The starting design was a helical minibinder of 75 residues, modelled against a putative restriction endonuclease domain-containing protein from Cytophagia.

Target sequence: MTALPKKYYTPEEYLELEEKAAYKSEYFNGQIYPMGDFEGDTPEAMAGAKPAHNAIRENLSIEIGSFLRKKSCRSFSSDQRVFIPSNGLYTYPDLVVVCGKPEFSDVQTNSLTNPVLIVEVLSQSTANYDRGEKFELFRDIPTFREYLLIDSRRVWAELWRKSNEGIWSLVFEGKSPESLLFLETIGMELLLSDLYVNTEDLPETVFEIR

Starting binder sequence: SRRAVDMELLAAFVELFEGYPYFAAKTFRRAVRLAADDAEALEEVRETFEENRDRLEPDDARIVEFRIERAARRH

Structure prediction before any mutation:
Amino acid sequence: MTALPKKYYTPEEYLELEEKAAYKSEYFNGQIYPMGDFEGDTPEAMAGAKPAHNAIRENLSIEIGSFLRKKSCRSFSSDQRVFIPSNGLYTYPDLVVVCGKPEFSDVQTNSLTNPVLIVEVLSQSTANYDRGEKFELFRDIPTFREYLLIDSRRVWAELWRKSNEGIWSLVFEGKSPESLLFLETIGMELLLSDLYVNTEDLPETVFEIR
Amino acid sequence: SRRAVDMELLAAFVELFEGYPYFAAKTFRRAVRLAADDAEALEEVRETFEENRDRLEPDDARIVEFRIERAARRH
């Protein structure tokens, strides 16, 4: 099969474009992929913000960020770009935690490379990606030890943890507001209902298809 | 252009072959956008998508289908 490649962007071209962009994009294998529904042509994108997803991210930042104040670990919000040198992914997780000194890539000092904990808030459009191919790409991060997935459509969370032998296992799945999970990377207990404070009356979408 | 649409469809196939259905779905969405004003190109996008939709996640495939249908209604 003879293929003519489409435009390939170098990481440097991506980073230059990303610095000027009004929206976030992921970069993988020479290609730039707008995050979320920015393309402006899906029903979700035309309706605007996703309030429940946004509210859960806010609660997550409050709980983890408050716990980490003045400790040797620190959290970064969804505006912090992560770079994985071994597979070339640039992406923006909903929350990341670094313990010790944050490390950044040589190409651009603002792409974080050493998170120990990544948290993703699942939406209908991203849940399979976050559970599947995104998690597979994150596993190439040497420091990465825990992956927390929080559903935005129902009370539900799952926690994956890497053993000392390098094996990833599901160590927690909670479906109840009373469920209590433990983040070993930062030594934090987290009550599931605290992530869902003030979300019961928020729509997952506010658009109509015309 | 028609060449741009063809290149996006090839890229989507490669992404599916390499096991990246999420990125493939985004590439199909780009192909729909590029083909929106050319009914013949849009039909090629539809045909290629339908041949491969079982390799995409159901929710992602539904979004691509919605965009194809919306673009088709403009003709």

All structures and effects described here were computed rather than measured, with each effect judged from a predicted interface.

On the binder's first helix, Met7, Glu8 and Ala11 gathered around target Lys6, while Glu15 hydrogen-bonded to target Tyr33. Binder Tyr20, in a loop, and Pro21, Tyr22 and Phe23, on the second helix, covered a largely aromatic patch formed by target Phe28, Tyr33, Tyr129 and Glu133. Binder Glu57 rested against target Asn128, and the fourth helix reached target Asp41, Thr42, Pro43 and Ile209. Each candidate was compared with its parent, the best design up to that point.

The first candidate combined Y20K in the loop with F66Y on the fourth helix, and the pair lowered predicted affinity relative to the starting design. Binder Tyr20 had lain against target Phe28, and binder Phe66 against target Pro43 and Ile209. The variant could not be placed reliably, so its contacts were unknown. Trading a ring for a charge or adding a hydroxyl could each have disturbed nonpolar packing, and their effects could not be separated.

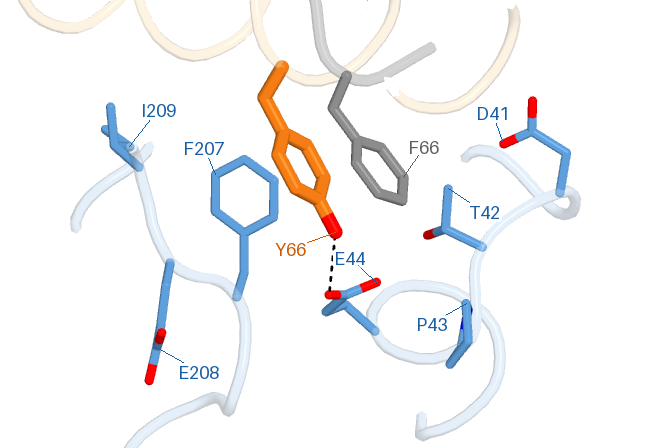
F66Y is shown with the old side chain in gray, the new one in orange and target residues, including Thr42, Pro43 and Ile209, in blue. Throughout, dashed lines are the polar contacts of just the one model drawn; the discussion ignores those that don't recur across predictions.

With R70N, on the fourth helix, predicted affinity stayed about where it was. The arginine had leaned on target Asp41 and hydrogen-bonded to its backbone, whereas the shorter asparagine made no lasting contact. That interaction apparently contributed little in this parent, which was retained.

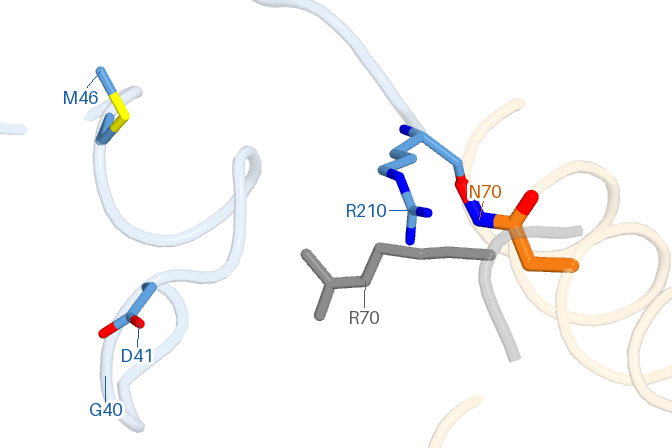
R70N is shown with target Gly40, Asp41, Met46 and Arg210.

The predicted effect of D60Q on binding was favorable. Asp60, on the binder's fourth helix, had only grazed target Ser125, but glutamine hydrogen-bonded to that residue's backbone. Glutamine is one carbon longer and, unlike charged aspartate, can donate a hydrogen bond, which probably suited this loop. Elsewhere, binder Tyr20 gained contact with target Glu133 and binder Asp59 bonded to target Gln124, while binder Phe66 left target Pro43. This candidate became the parent.

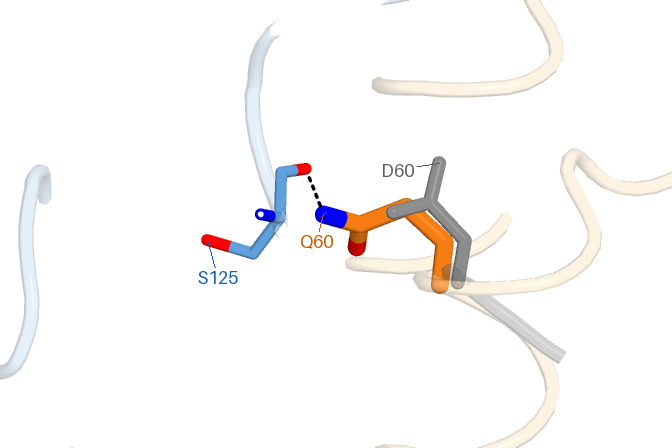
D60Q is shown beside target Ser125.

Following A11L, on the first helix, computed affinity decreased sharply from that of the parent. Alanine had sat against target Lys6, and with leucine no dependable arrangement of the complex emerged. The likely reason was crowding, since a space that fits a methyl group may not admit a branched side chain. Ala11 was kept.

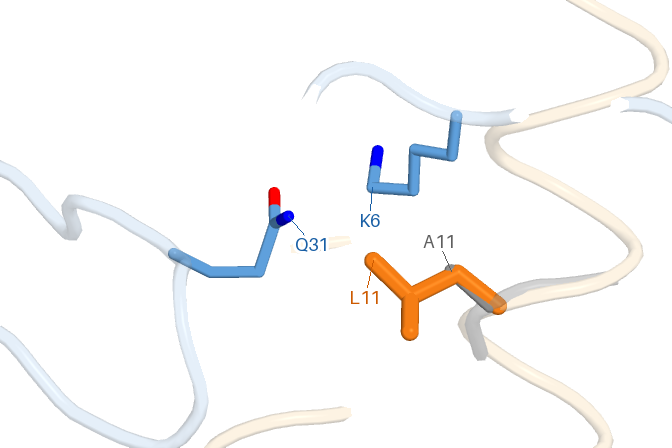
A11L is laid onto the parent's pose near target Lys6 and Gln31.

Next came D59E and R62V, together on the fourth helix, and they helped predicted binding. Binder Asp59 had hydrogen-bonded to target Gln124. The longer glutamate still touched Gln124, but bonded to target Asn128 and reached target Phe207 and Ile209. Binder Arg62 had merely brushed Gln124, whereas valine settled against Phe207 and Ile209. Covering this hydrophobic pair plausibly explained the gain, though neither substitution could be credited alone. Both were carried forward.

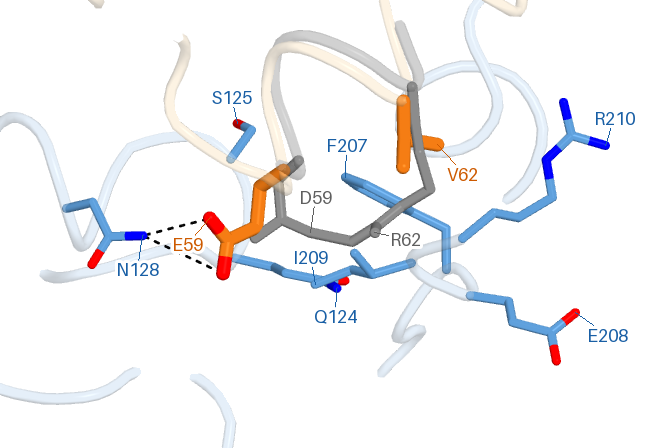
D59E and R62V are shown with target Gln124, Asn128, Phe207 and Ile209.

Against this new parent, E8Y lowered modelled affinity. Glu8, on the binder's first helix, had formed a salt bridge with target Lys6, while tyrosine only skimmed target Lys7 and Gln31. Binder Arg70 gained a salt bridge to target Asp41, but this seemingly did not make up for the lost charge pair, and the substitution was dropped.

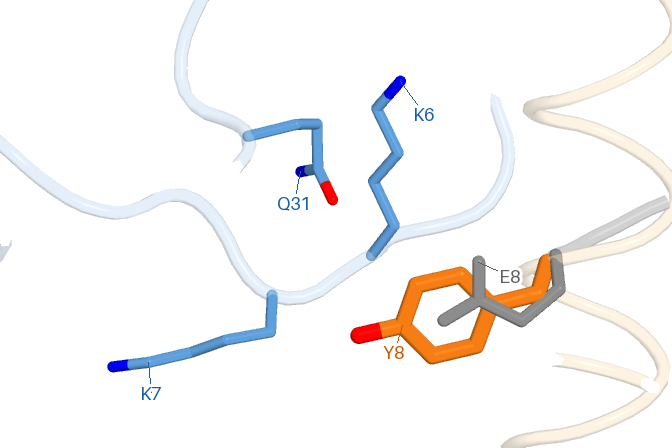
E8Y is shown with target Lys6, Lys7 and Gln31.

With E8K at the same position, predicted affinity fell steeply. The model gave no trustworthy placement, but lysine would have put a positive charge where glutamate had paired with target Lys6. Together, the two substitutions suggested that removing the attraction was costly and turning it into repulsion was costlier. Binder Glu8 stayed.

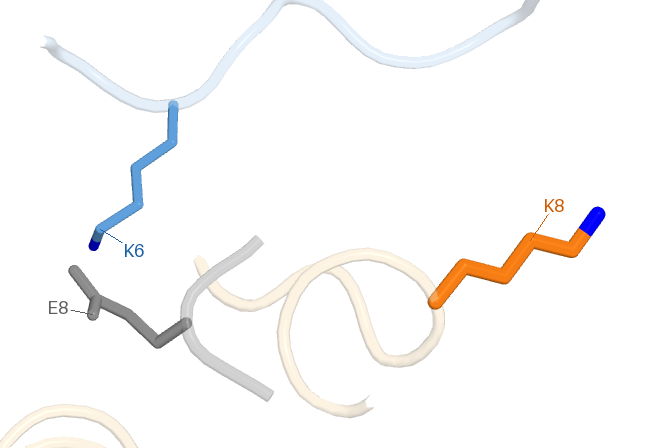
E8K is overlaid on the parent's pose beside target Lys6.

The computed effect of combining R3K and F23I was strongly unfavorable. On the binder's first helix, Arg3 had touched target Leu4, and on its second, Phe23 had nestled among target Phe28, Tyr33 and Tyr129. The variant's position was too uncertain to assign contacts. Losing a flat ring within an aromatic cluster seemed more disruptive than exchanging one positive residue for another, but neither change was tested alone. Both were discarded.

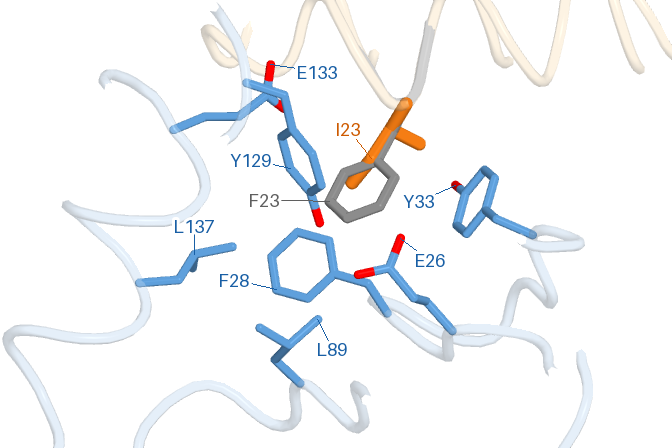
F23I is laid onto the parent's pose among target Phe28, Tyr33 and Tyr129.

Predicted affinity following V62H decreased relative to the parent. Valine had rested on target Phe207 and Ile209, whereas histidine found no stable partner. Binder Glu59 also lost its bond to target Asn128 and its contact with Ile209, and binder Glu57 bonded to Asn128 instead of the backbone of target Tyr129. Like arginine before it, histidine was probably too polar or bulky for this spot, and valine was retained.

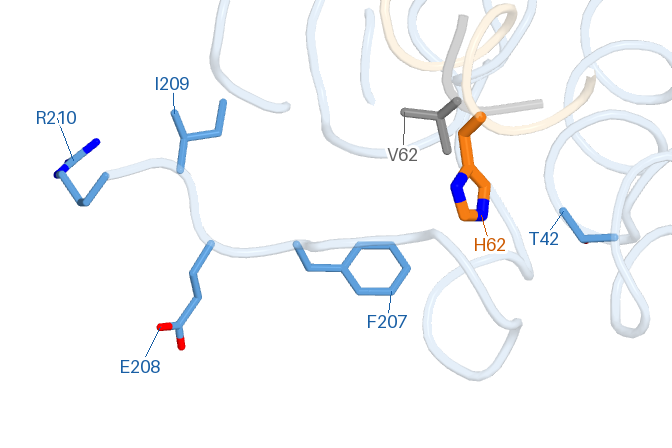
V62H is shown with target Thr42, Phe207 and Ile209.

Then came Q60D, which restored the starting residue and badly hurt predicted binding. The hydrogen bond to the backbone of target Ser125 gave way to a glancing contact, and binder Glu57 lost its bond to the backbone of target Tyr129. The reversal supported the inference that glutamine's reach and donor group mattered, even after its neighbors had changed. Gln60 remained in the parent.

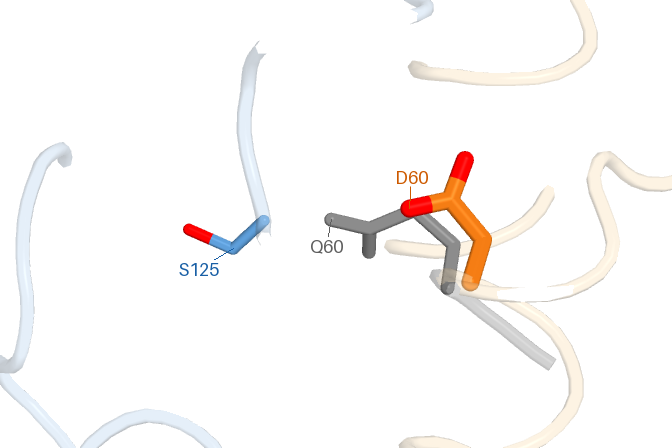
Q60D is shown next to target Ser125.

With the parent as the baseline, Y20E greatly lowered expected affinity. The binder's loop tyrosine had lain against target Phe28 and Glu133, and the variant had no convincing fit. Glutamate presumably gave up the ring packing while bringing a negative charge toward Glu133. The substitution was set aside.

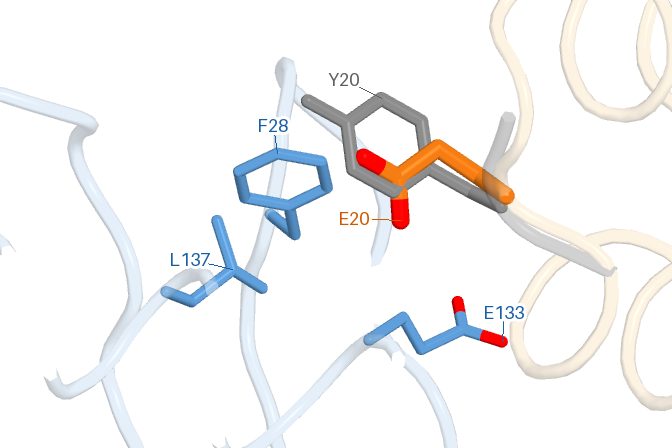
Y20E is overlaid on the parent's pose with target Phe28, Glu133 and Leu137.

With Y20K and Q60N together, modelled affinity fell a long way, and the parent stood. No reliable complex showed what replaced the contacts of binder Tyr20 and Gln60. Lysine might have paired with target Glu133, but it offered no ring to target Phe28, and asparagine may have been too short to reach target Ser125. The blame could not be apportioned, although every candidate lacking Tyr20 had fared worse than its parent.

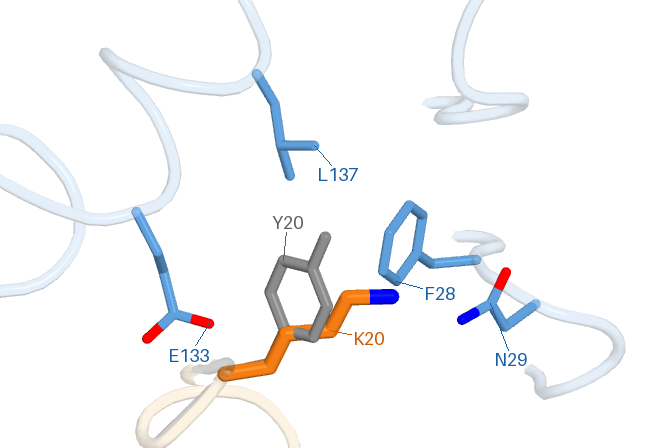
Y20K is laid onto the parent's pose near target Phe28, Asn29 and Glu133.

For E57Y, in the loop before the fourth helix, the predicted effect on binding was favorable. Glutamate had touched target Asn128 and bonded to the backbone of target Tyr129, but it sat near the like charge of target Glu133. Tyrosine lay against Asn128 and Tyr129, and hydrogen-bonded to Glu133 and the Asn128 backbone. It probably helped by replacing repulsion with a bond while adding packing surface. Binder Glu59 also shifted from target Gln124 onto Ser125 and Asn128, and binder Arg70 formed a salt bridge with target Asp41. This candidate became the parent.

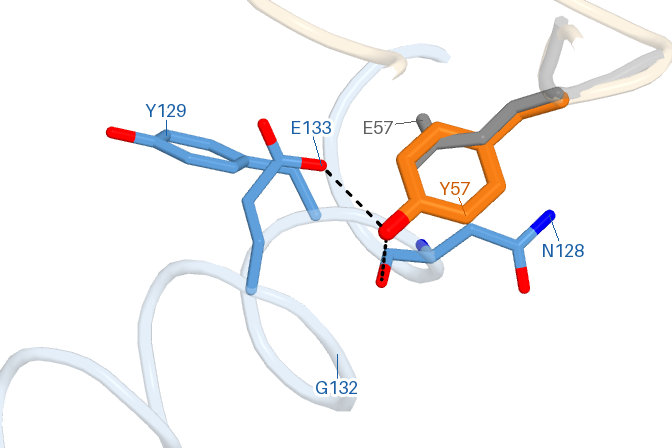
E57Y is shown with target Asn128, Tyr129, Gly132 and Glu133.

Following E15W, on the first helix, computed affinity decreased markedly. Glutamate had hydrogen-bonded to target Tyr33, whereas tryptophan held no consistent contact. The binder shifted, its Tyr57 losing the bonds to target Asn128 and Glu133, and its Arg70 losing the bridge to target Asp41. A bulky ring in place of a hydrogen-bond acceptor thus appeared to unsettle distant contacts too. Glu15 was kept.

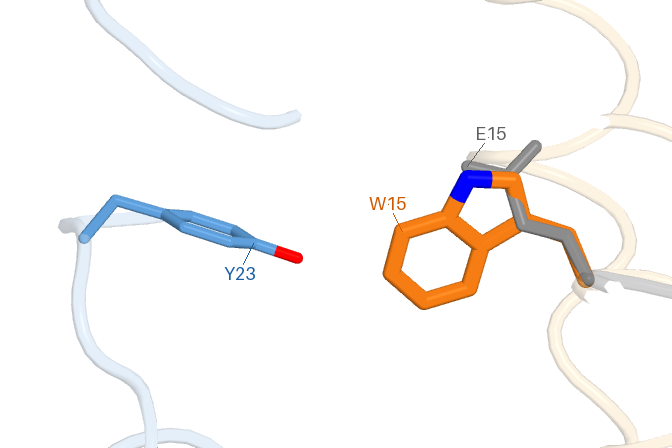
E15W is shown near target Tyr23, with the old binder laid onto the new pose.

Attention then turned to E65K, which left predicted binding essentially unchanged. Neither glutamate nor lysine engaged the target steadily from this fourth-helix position, which probably explained why reversing the charge mattered so little. It was not carried forward.

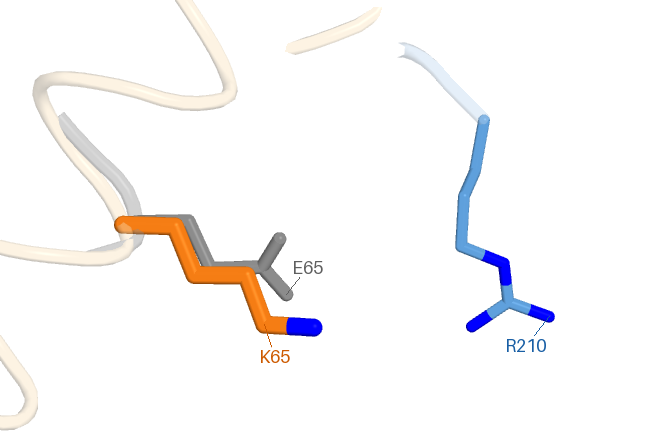
E65K is shown with target Arg210.

The best design overall carried E57Y, D59E, D60Q and R62V. It ranked far above the start in predicted binding, and its interface was modelled with confidence.

Final binder sequence: SRRAVDMELLAAFVELFEGYPYFAAKTFRRAVRLAADDAEALEEVRETFEENRDRLYPEQAVIVEFRIERAARRH

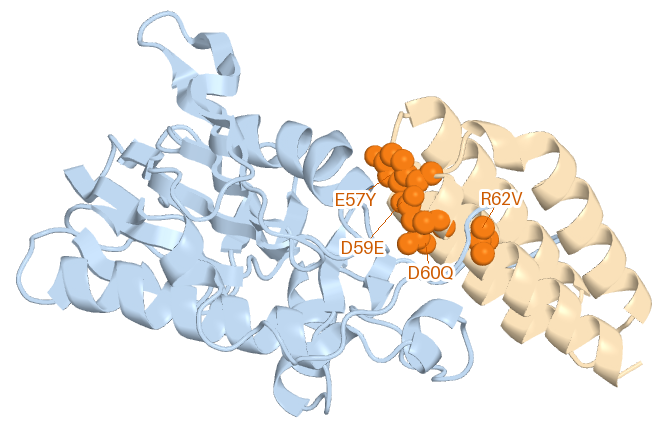
The whole final complex is shown with the target in pale blue, the binder in pale orange and the side chains that differ from the start as orange spheres.

The predictions favored a binder that met the target's aromatic patch with rings of its own: Tyr20 against target Phe28 and Glu133 and, less certainly, Phe23 among target Phe28, Tyr33 and Tyr129. On the binder's first helix, they favored an acidic residue at 8 and a small one at 11, both beside target Lys6, and an acceptor at 15 for target Tyr33. Farther along, they preferred tyrosine at 57 for target Asn128, Tyr129 and Glu133, glutamine at 60 for the backbone of target Ser125, and a compact hydrophobic residue at 62 for target Phe207 and Ile209. Binder Glu59 shared that surface but was never tested alone.

The changes to avoid in the binder were loss or reversal of the charge at 8, bulk at 11 or 15, acidic side chains at 20, 57 or 60, and a larger polar residue at 62. Positions 65 and 70 tolerated the substitutions tried, with little predicted change in binding.